A protein surface that mixes small nonpolar patches with acidic side chains and exposed backbone poses a chemical problem: a binder has to cover the greasy parts while compensating the polar groups for the water they lose. The site here, built from helices and loops, belongs to a long-chain fatty acid–CoA ligase from Bacteroidota, and the sequence may represent just one domain of it. The binder is a nanobody of 119 residues.

Target sequence: MLLTASGQNVYPEEIEARLNNLPYVAESVVLLRDLRLVALVYPDMAAVNADQITPEKLDAIMHENRETLNKSVANYEKISAIELVDNEFEKTPKKSIKRFLYS

Starting nanobody: QVQLVESGGGLVQAGGTLKLSCAASGSNIILLYMAWYRQAPGKQRELVASIKRYGKIYYADSVKGRFTISKDNAENTLYLRMNSLKPEDTAVYYCKALIRRDDDLGFYWGQGTQVTVSS

The two are predicted to dock like this:
């Protein structure tokens, strides 16, 4: 659970689940940075490579993914940016993402 | 020119069944991602179901077990079979796709088809 400056509760797992169903998103972590919600995204590189998606086109796809997500959530849940990461997120032995590493 | 055209909406009683279709027009197109969204009056547009090019399928919890997404690659057509319809399923249903044609790549939305479920 993330607490915004206005006192609203944001449940990052719910936003992440929505992001993970969008094209070329494999994993995501939603977090607060400087009072803004940001999504870190690890792309589905197997699909990116199979479809020969260039880095420029992948960035355009992620821009559209952010717009689509933001139309489906409340104003205080909107994400301000998607940032691509190069590596899978580190996980506990139970396969949960170690969120504290990315704050 | 690429277009998505939905059909199959209408008025149906609760418990009924509808099958929505979304046909993608254009030659030599490749459908990389396809999804059904819906928007009820006064609500935000929500993802209902999606199918990725390589077969991964998603359903929203509210429709899981009742709705089935499928596609016909030969006809470039996306389907949504909706069983056990409830009044809360009333919405405009939109088709969305990520489509490649030659070197062009883009997201497309259909115009929407109204589904009304009466109690």
């Amino acid at each position: 659970m993330l607490l915004t400056a206005s006192g609203q509760n944001v449940y990052p797992e719910e936003i992440e689940a929505r992001l993970n169903n969008l094209p070329y998103v494999a994993e995501s972590v939603v977090l607060l940075r400087d009072l803004r919600l940001v999504a870190l995204v690890y792309p589905d590189m197997a699909a990116v490579n199979a479809d020969q998606i260039t880095p420029e086109k992948l960035d355009a796809i992620m821009h559209e993914n952010r717009e689509t997500l933001n139309k489906s959530v409340a104003n205080y849940e909107k994400i301000s940016a998607i940032e691509l990461v190069d590596n899978e997120f580190e996980k506990t032995p139970k396969k949960s993402i170690k969120r504290f590493l990315y704050s | 020119q690429v277009q998505l055209v939905e059909s199959g909406g209408g008025l149906v009683q609760a418990g009924g069944t509808l099958k929505l279709s979304c046909a993608a027009s254009g030659s030599n197109i490749i459908l990389l991602y396809m999804a059904w969204y819906r928007q009820a009056p006064g609500k935000q547009r929500e993802l209902v179901a999606s199918i990725k090019r390589y077969g991964k399928i998603y359903y929203a919890d509210s429709v899981k077990g009742r709705f089935t997404i499928s596609k016909d690659n030969a006809e470039n057509t996306l389907y949504l079979r909706m069983n056990s319809l409830k009044p809360e399923d009333t919405a405009v249903y939109y088709c969305k796709a990520l489509i490649r044609r030659d070197d062009d790549l883009g997201f497309y939305w259909g115009q929407g088809t109204q589904v009304t479920v009466s109690s």

Every statement about binding rests on a computed assessment of a modelled structure, and nothing is measured. Residues are numbered sequentially along each chain, without an antibody numbering scheme.

In the starting model, the nanobody's CDR1 and CDR2 loops meet the target around Asn20 to Pro23, and CDR2 also reaches target Ala47, Ala50 and Asp51. CDR3 lies across target Pro23, Tyr24, Lys57, Ile61 and Glu64, while the framework touches the target between Thr68 and Val73. Each variant is made from, and compared with, the current lead, which at first is the starting nanobody.

The first variant, p.Asp103Glu + p.Phe107Arg in CDR3, ranks far lower than the start. In the lead, binder Asp103 hydrogen-bonds through its backbone to target Lys57, and binder Phe107 rests against target Pro23, Ile61 and Glu64. The variant cannot be placed reliably on the target, so its contacts are unknown. A charged arginine may suit that partly nonpolar patch badly, but the two swaps cannot be judged separately.

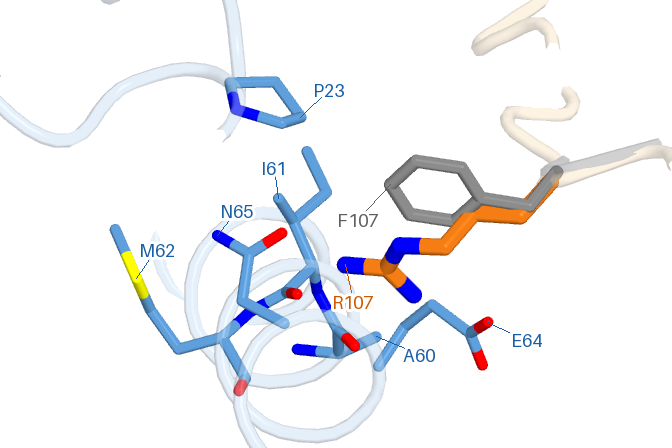
The p.Phe107Arg swap, overlaid on the earlier design's pose near target Pro23, Ile61 and Glu64, with the old side chain gray, the new one orange and target residues blue. Only one of the repeated predictions is pictured each time, with dashes for its possible hydrogen bonds; a bond that most other predictions lack is treated as absent in the text.

With p.Tyr54Lys in CDR2, predicted binding is essentially unchanged, and the lead stays. The tyrosine lies against target Ala47, Ala50 and Asp51 and hydrogen-bonds to that aspartate. Lysine finds no lasting partner, so a nearby opposite charge does not guarantee a salt bridge. The contacts do not explain why the loss costs so little.

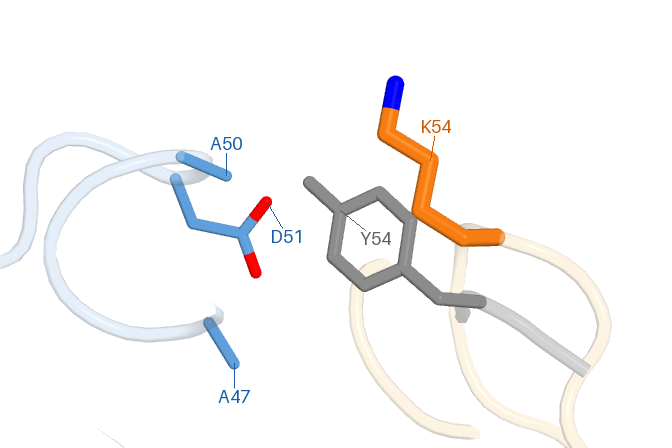
The p.Tyr54Lys swap beside target Ala47, Ala50 and Asp51.

The single CDR3 swap p.Phe107Leu gives a much poorer predicted binder. Where the phenyl ring covers target Pro23, Ile61 and Glu64, leucine leaves the nanobody without a trustworthy binding position. Leucine is hydrophobic too, which suggests that this patch needs the size or flat face of the ring.

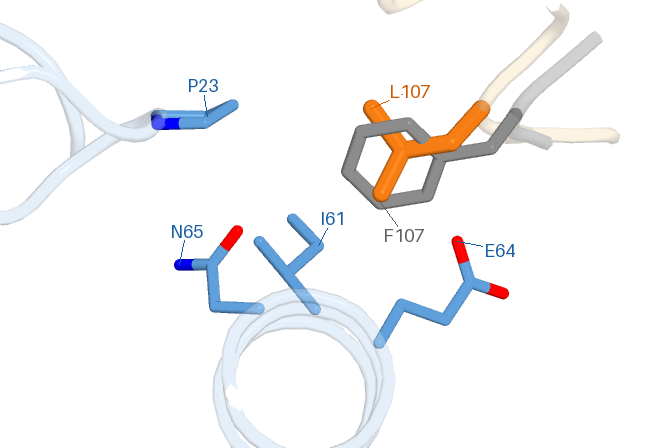
The p.Phe107Leu swap facing target Pro23, Ile61, Glu64 and Asn65.

In CDR1, p.Tyr33Trp comes out ahead in the prediction and becomes the current lead. Tyrosine hydrogen-bonds to the backbone of target Asn21 and touches Pro23; tryptophan does both and also reaches target Leu22. Binder Leu98 gains contact with target Pro23, among other small additions, although framework Gln44 loses its packing against target Lys71 and Ser72. The broader indole probably covers this loop more fully while still offering a hydrogen-bond donor.

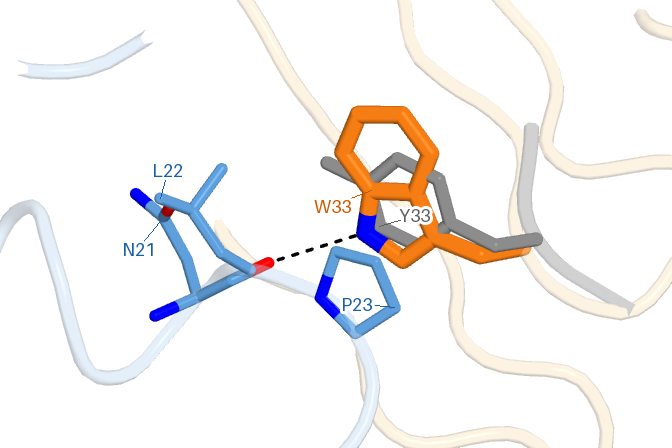
The p.Tyr33Trp swap against target Asn21, Leu22 and Pro23.

Repeated on the lead that carries Trp33, p.Phe107Leu again ranks far lower. The ring's contacts with target Pro23, Ile61 and Glu64 give way to a model with no dependable placement. The tryptophan, though it also touches target Pro23, apparently cannot make up for the missing phenylalanine.

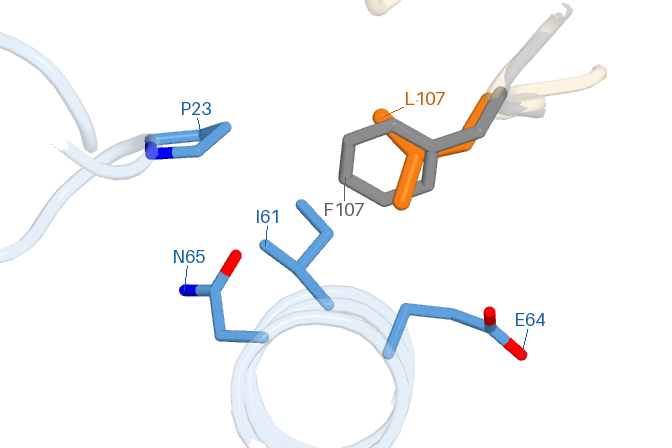
The p.Phe107Leu swap, with target Pro23, Ile61, Glu64 and Asn65 around it.

The CDR2 swap p.Tyr54Met is expected to hurt binding. Methionine makes no persistent contact in place of the tyrosine's packing against target Ala47, Ala50 and Asp51 and its hydrogen bond to Asp51. Lysine gives up the same interactions without a penalty, however, so their loss alone does not account for the result.

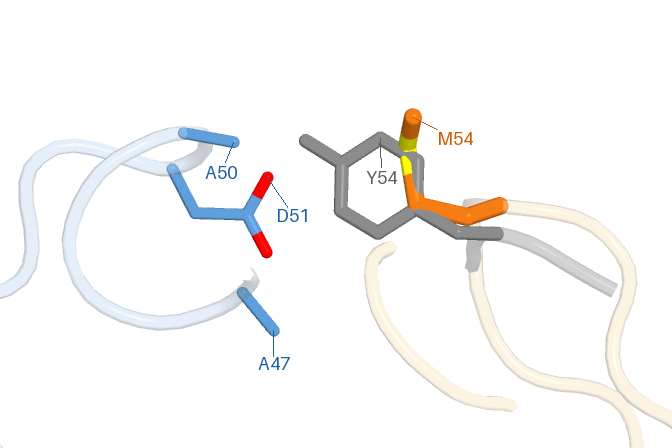
The p.Tyr54Met swap near target Ala47, Ala50 and Asp51.

The CDR3 pair p.Leu98Val + p.Leu105Phe falls far behind in the prediction. In the lead, binder Leu98 touches target Pro23, Tyr24 and Ile61, and binder Leu105 touches target Lys57 and Ile61. No reliable arrangement emerges for the variant. Shortening one side chain while enlarging the other may spoil the fit around target Ile61, though either swap could be responsible.

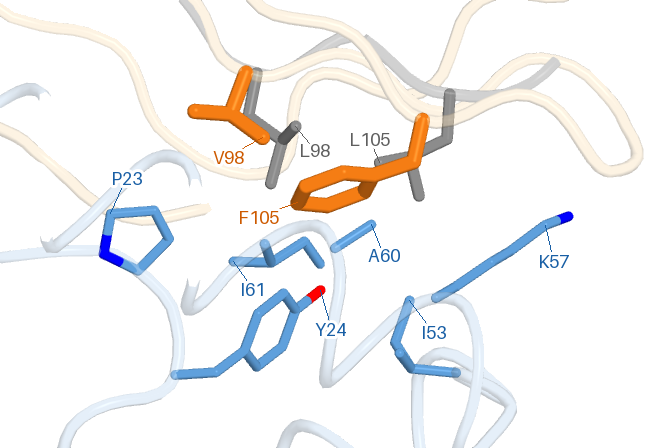
The p.Leu98Val + p.Leu105Phe swaps, overlaid on the earlier design's pose among target Pro23, Tyr24, Lys57 and Ile61.

The variant p.Tyr54Met + p.Leu105Phe is predicted to bind much more weakly. Binder Met54 again has no stable partner, and binder Phe105 keeps the leucine's contact with target Lys57 but loses the one with Ile61. Since the drop is larger than with p.Tyr54Met alone, the phenylalanine appears to add a cost of its own, perhaps because a rigid ring fits here less well than leucine.

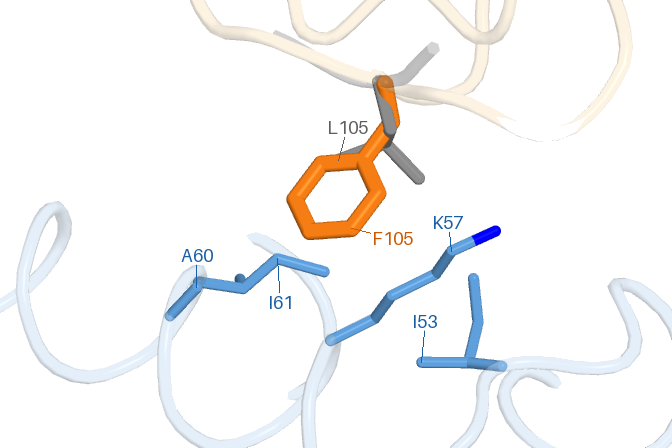
The p.Leu105Phe swap beside target Ile53, Lys57, Ala60 and Ile61.

Two CDR2 swaps, p.Lys52Asn + p.Tyr58Asn, yield a better predicted binder, and both are carried forward. In the outgoing lead, binder Lys52 hydrogen-bonds to the backbone of target Asn20, Leu22 and Val25, whereas Asn52 holds no regular contact. Binder Asn58 sits against target Asn21 as the tyrosine does. Elsewhere, binder Lys56 gains a salt bridge to target Asp44 and binder Gln44 returns to target Lys71 and Ser72, while the losses include the hydrogen bond from binder Trp33. The benefit may come from a resettling of the whole interface, and neither swap can claim it alone.

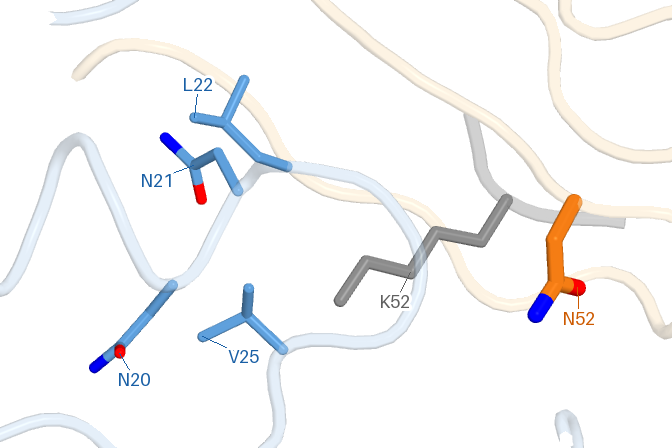
The p.Lys52Asn swap next to target Asn20, Asn21, Leu22 and Val25.

The combination p.Tyr54Arg + p.Asn58Tyr ranks about level with the current lead and is not kept. Arginine only grazes target Ala46, Ala47 and Ala50, giving up the tyrosine's packing and its bond to target Asp51. The restored binder Tyr58 adds a hydrogen bond to target Asn21. Binder Arg100 gains a bond to the backbone of target Gln52, but the salt bridge to target Asp44 disappears, so gains and losses plausibly cancel.

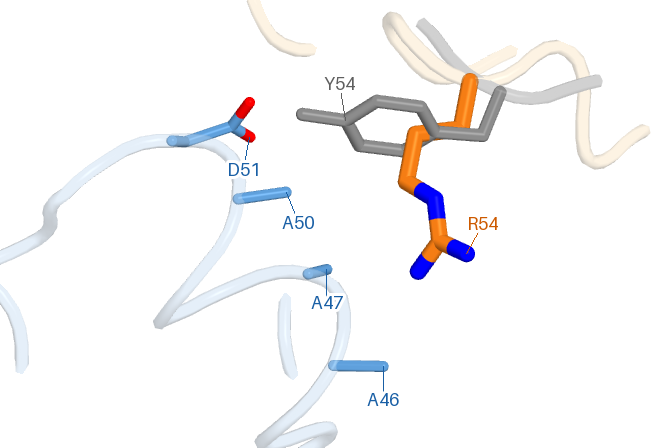
The p.Tyr54Arg swap alongside target Ala46, Ala47, Ala50 and Asp51.

Changing CDR1 and CDR3 with p.Leu32Ile + p.Asp103His produces a far poorer predicted binder. Binder Leu32 only brushes target Tyr24, Asp51 and Ile53, while isoleucine settles against Tyr24. Histidine preserves the backbone hydrogen bond to target Lys57. However, binder Leu98 loses target Tyr24, and binder Lys56 loses its salt bridge. The β-branched isoleucine might displace a useful neighbor, but an effect of the histidine cannot be excluded.

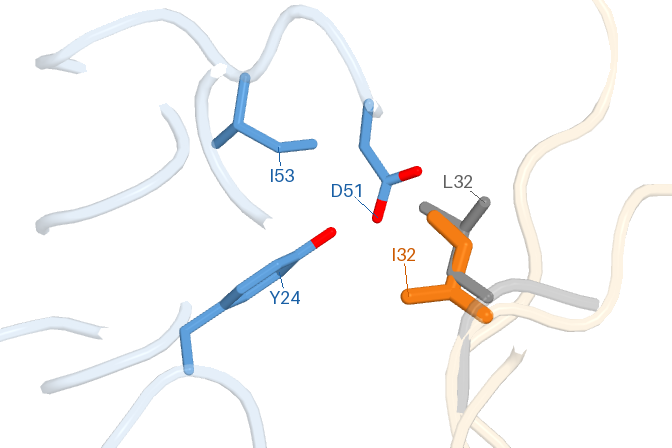
The p.Leu32Ile swap among target Tyr24, Asp51 and Ile53.

Next, p.Trp33Tyr + p.Gly106Asp ranks far lower. Binder Tyr33 recovers the hydrogen bond to the backbone of target Asn21 but gives up target Leu22, and the salt bridge to target Asp44 is lost. Position 106 in CDR3 has no consistent target contact as either glycine or aspartate. The result agrees with the earlier preference for tryptophan, although replacing a flexible glycine next to binder Phe107 could also distort the loop.

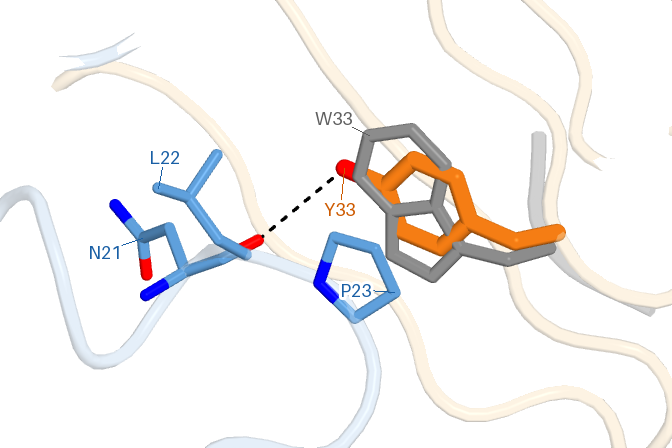
The p.Trp33Tyr swap against target Asn21, Leu22 and Pro23.

In CDR3, p.Arg100Tyr + p.Leu105Phe comes out behind in the prediction. Binder Arg100 hydrogen-bonds to the backbone of target Asp51, whereas tyrosine merely skims target Lys57. Binder Phe105 keeps target Lys57 and adds Ile53, but binder Phe107 loses target Ile61. The extra packing seems too little to repay these losses, whichever swap matters more.

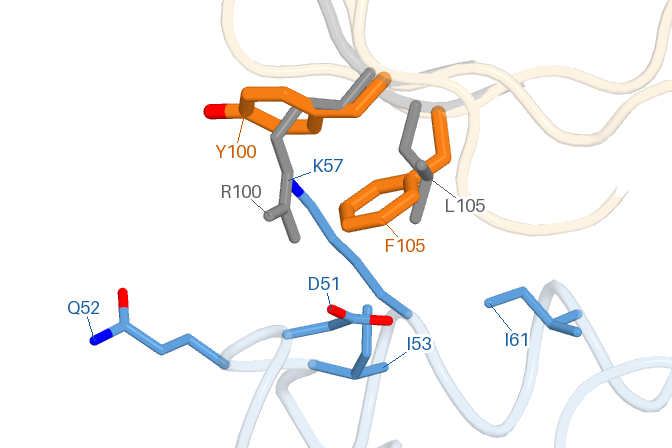
The p.Arg100Tyr + p.Leu105Phe swaps near target Asp51, Ile53, Lys57 and Ile61.

On its own, p.Asp103Asn makes no appreciable difference to predicted binding, so the lead keeps its aspartate. Both versions of this CDR3 residue hydrogen-bond to target Lys57 through their main chain. That probably explains why the side chain's negative charge is dispensable, even close to a lysine.

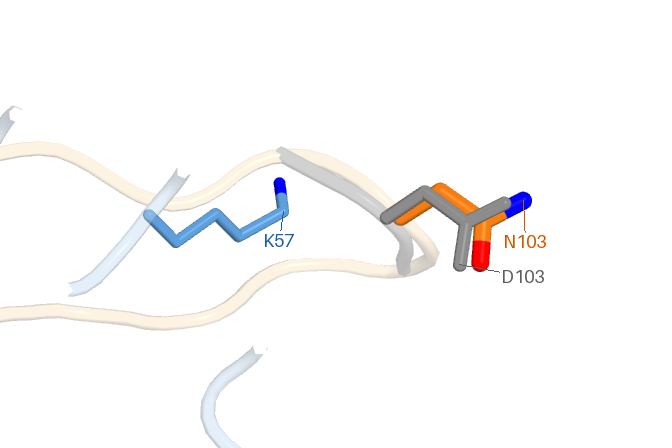
The p.Asp103Asn swap beside target Lys57.

The CDR2 variant p.Ser50Ala + p.Tyr54Met is predicted to bind more tightly and takes over as the lead. Binder Ser50 hydrogen-bonds to the backbone of target Asn21, a residue that the alanine scarcely reaches. Binder Met54 gives up the tyrosine's hold on target Asp51, but this time lies along target Ala46, Ala47 and Ala50, whose methyl groups suit a flexible nonpolar chain. New hydrogen bonds join binder Arg53 to the backbone of target Ala50 and binder Asn58 to target Asn21, and binder Leu32 now meets target Asp51.

Methionine at this position ranks lower in an earlier lead, so its value seems to depend on its surroundings. The alanine, or the inherited swaps at binder positions 52 and 58, may let CDR2 sit differently, but no variant separates these possibilities.

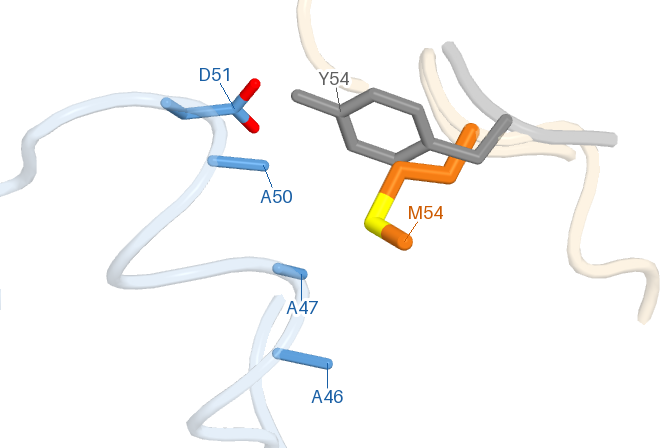
The p.Tyr54Met swap along target Ala46, Ala47, Ala50 and Asp51.

Together, p.Leu98Phe + p.Arg100Lys in CDR3 are expected to hurt binding. Phenylalanine touches target Tyr24 and Ile61 just as leucine does, but lysine does not reproduce the arginine's bond to the backbone of target Asp51. Binder Asp103 also loses its bond to target Lys57, and binder Phe107 loses target Ile61. Crowding by the new ring, loss of the guanidinium group, or both may unsettle the loop.

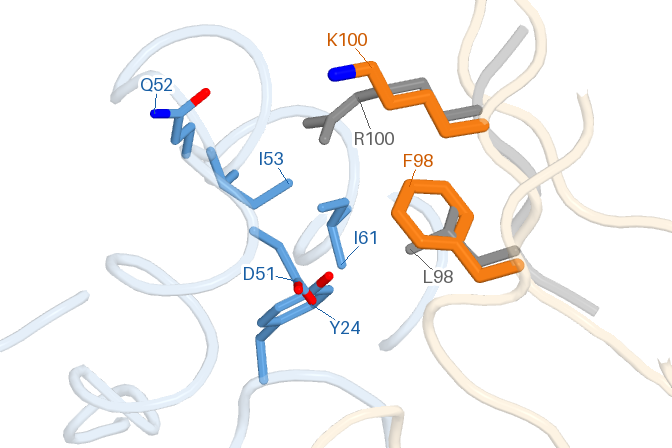
The p.Leu98Phe + p.Arg100Lys swaps near target Tyr24, Asp51 and Ile61.

With p.Phe107Lys, the nanobody ranks far lower. The lysine forms a salt bridge with target Glu64 but abandons the ring's contacts with target Pro23 and Ile61. Meanwhile, binder Lys96 loses its own salt bridge to Glu64, binder Leu98 leaves target Ile61, and framework Tyr37 leaves target Thr68. The variant appears to trade one ion pair for another while sacrificing nonpolar packing.

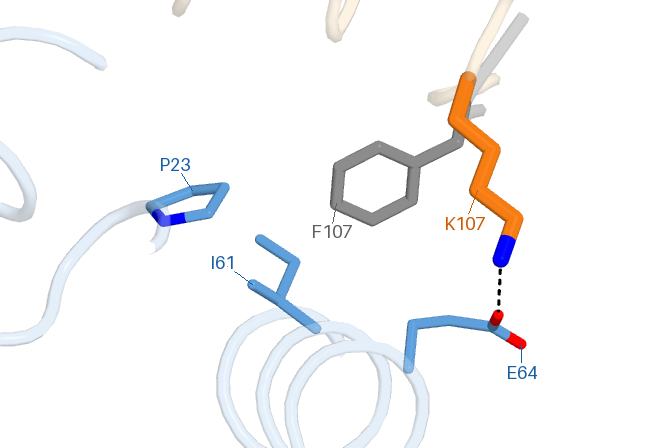
The p.Phe107Lys swap facing target Pro23, Ile61 and Glu64.

The CDR2 swap p.Arg53Lys roughly ties with the current lead in the prediction and is not adopted. Lysine retains the salt bridge to target Asp51, although the hydrogen bond to the backbone of target Ala50 goes, as does the contact of binder Met54 with that alanine. Positive charge therefore seems to be the main contribution at this position.

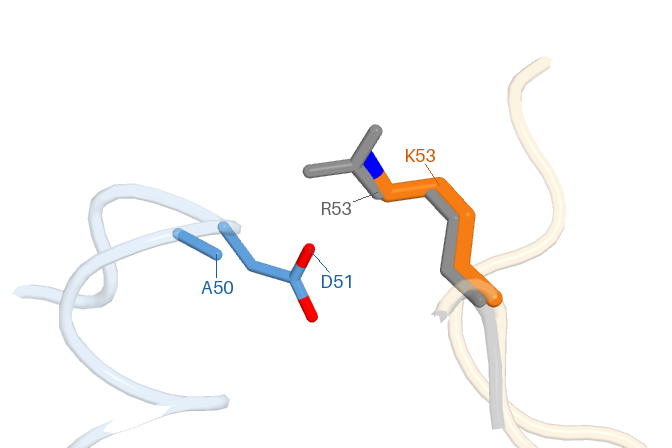
The p.Arg53Lys swap beside target Ala50 and Asp51.

The best design overall carries p.Tyr33Trp + p.Ser50Ala + p.Lys52Asn + p.Tyr54Met + p.Tyr58Asn. It is a far better predicted binder than the starting nanobody, and its interface is modelled with confidence.

Final nanobody: QVQLVESGGGLVQAGGTLKLSCAASGSNIILLWMAWYRQAPGKQRELVAAINRMGKINYADSVKGRFTISKDNAENTLYLRMNSLKPEDTAVYYCKALIRRDDDLGFYWGQGTQVTVSS

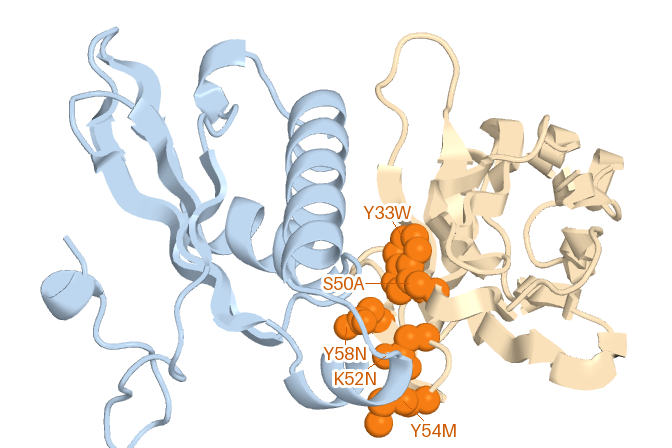
The whole final complex, with the target pale blue, the binder pale orange and the side chains that differ from the start shown as orange spheres.

For this target, the predictions most clearly favor two aromatic residues around target Pro23: phenylalanine at binder position 107, reaching target Ile61 and Glu64, and tryptophan at binder position 33, reaching target Leu22. They also favor keeping binder Leu98, Arg100 and Leu105, though these are changed only in pairs. Around that packing, the preferred model sets binder Arg53, Lys56 and Lys96 against target Asp51, Asp44 and Glu64 respectively. Lysine serves about equally well at binder position 53, as does asparagine at 103, where the backbone makes the contact.

In CDR2, the predictions favor binder Ala50, Asn52, Met54 and Asn58 as a set, with the methionine on the target's alanine-rich helix and Asn58 on target Asn21. They argue against introducing that methionine without its neighbors, against phenylalanine at binder position 105, and above all against replacing binder Phe107 with a smaller aliphatic or a positively charged side chain.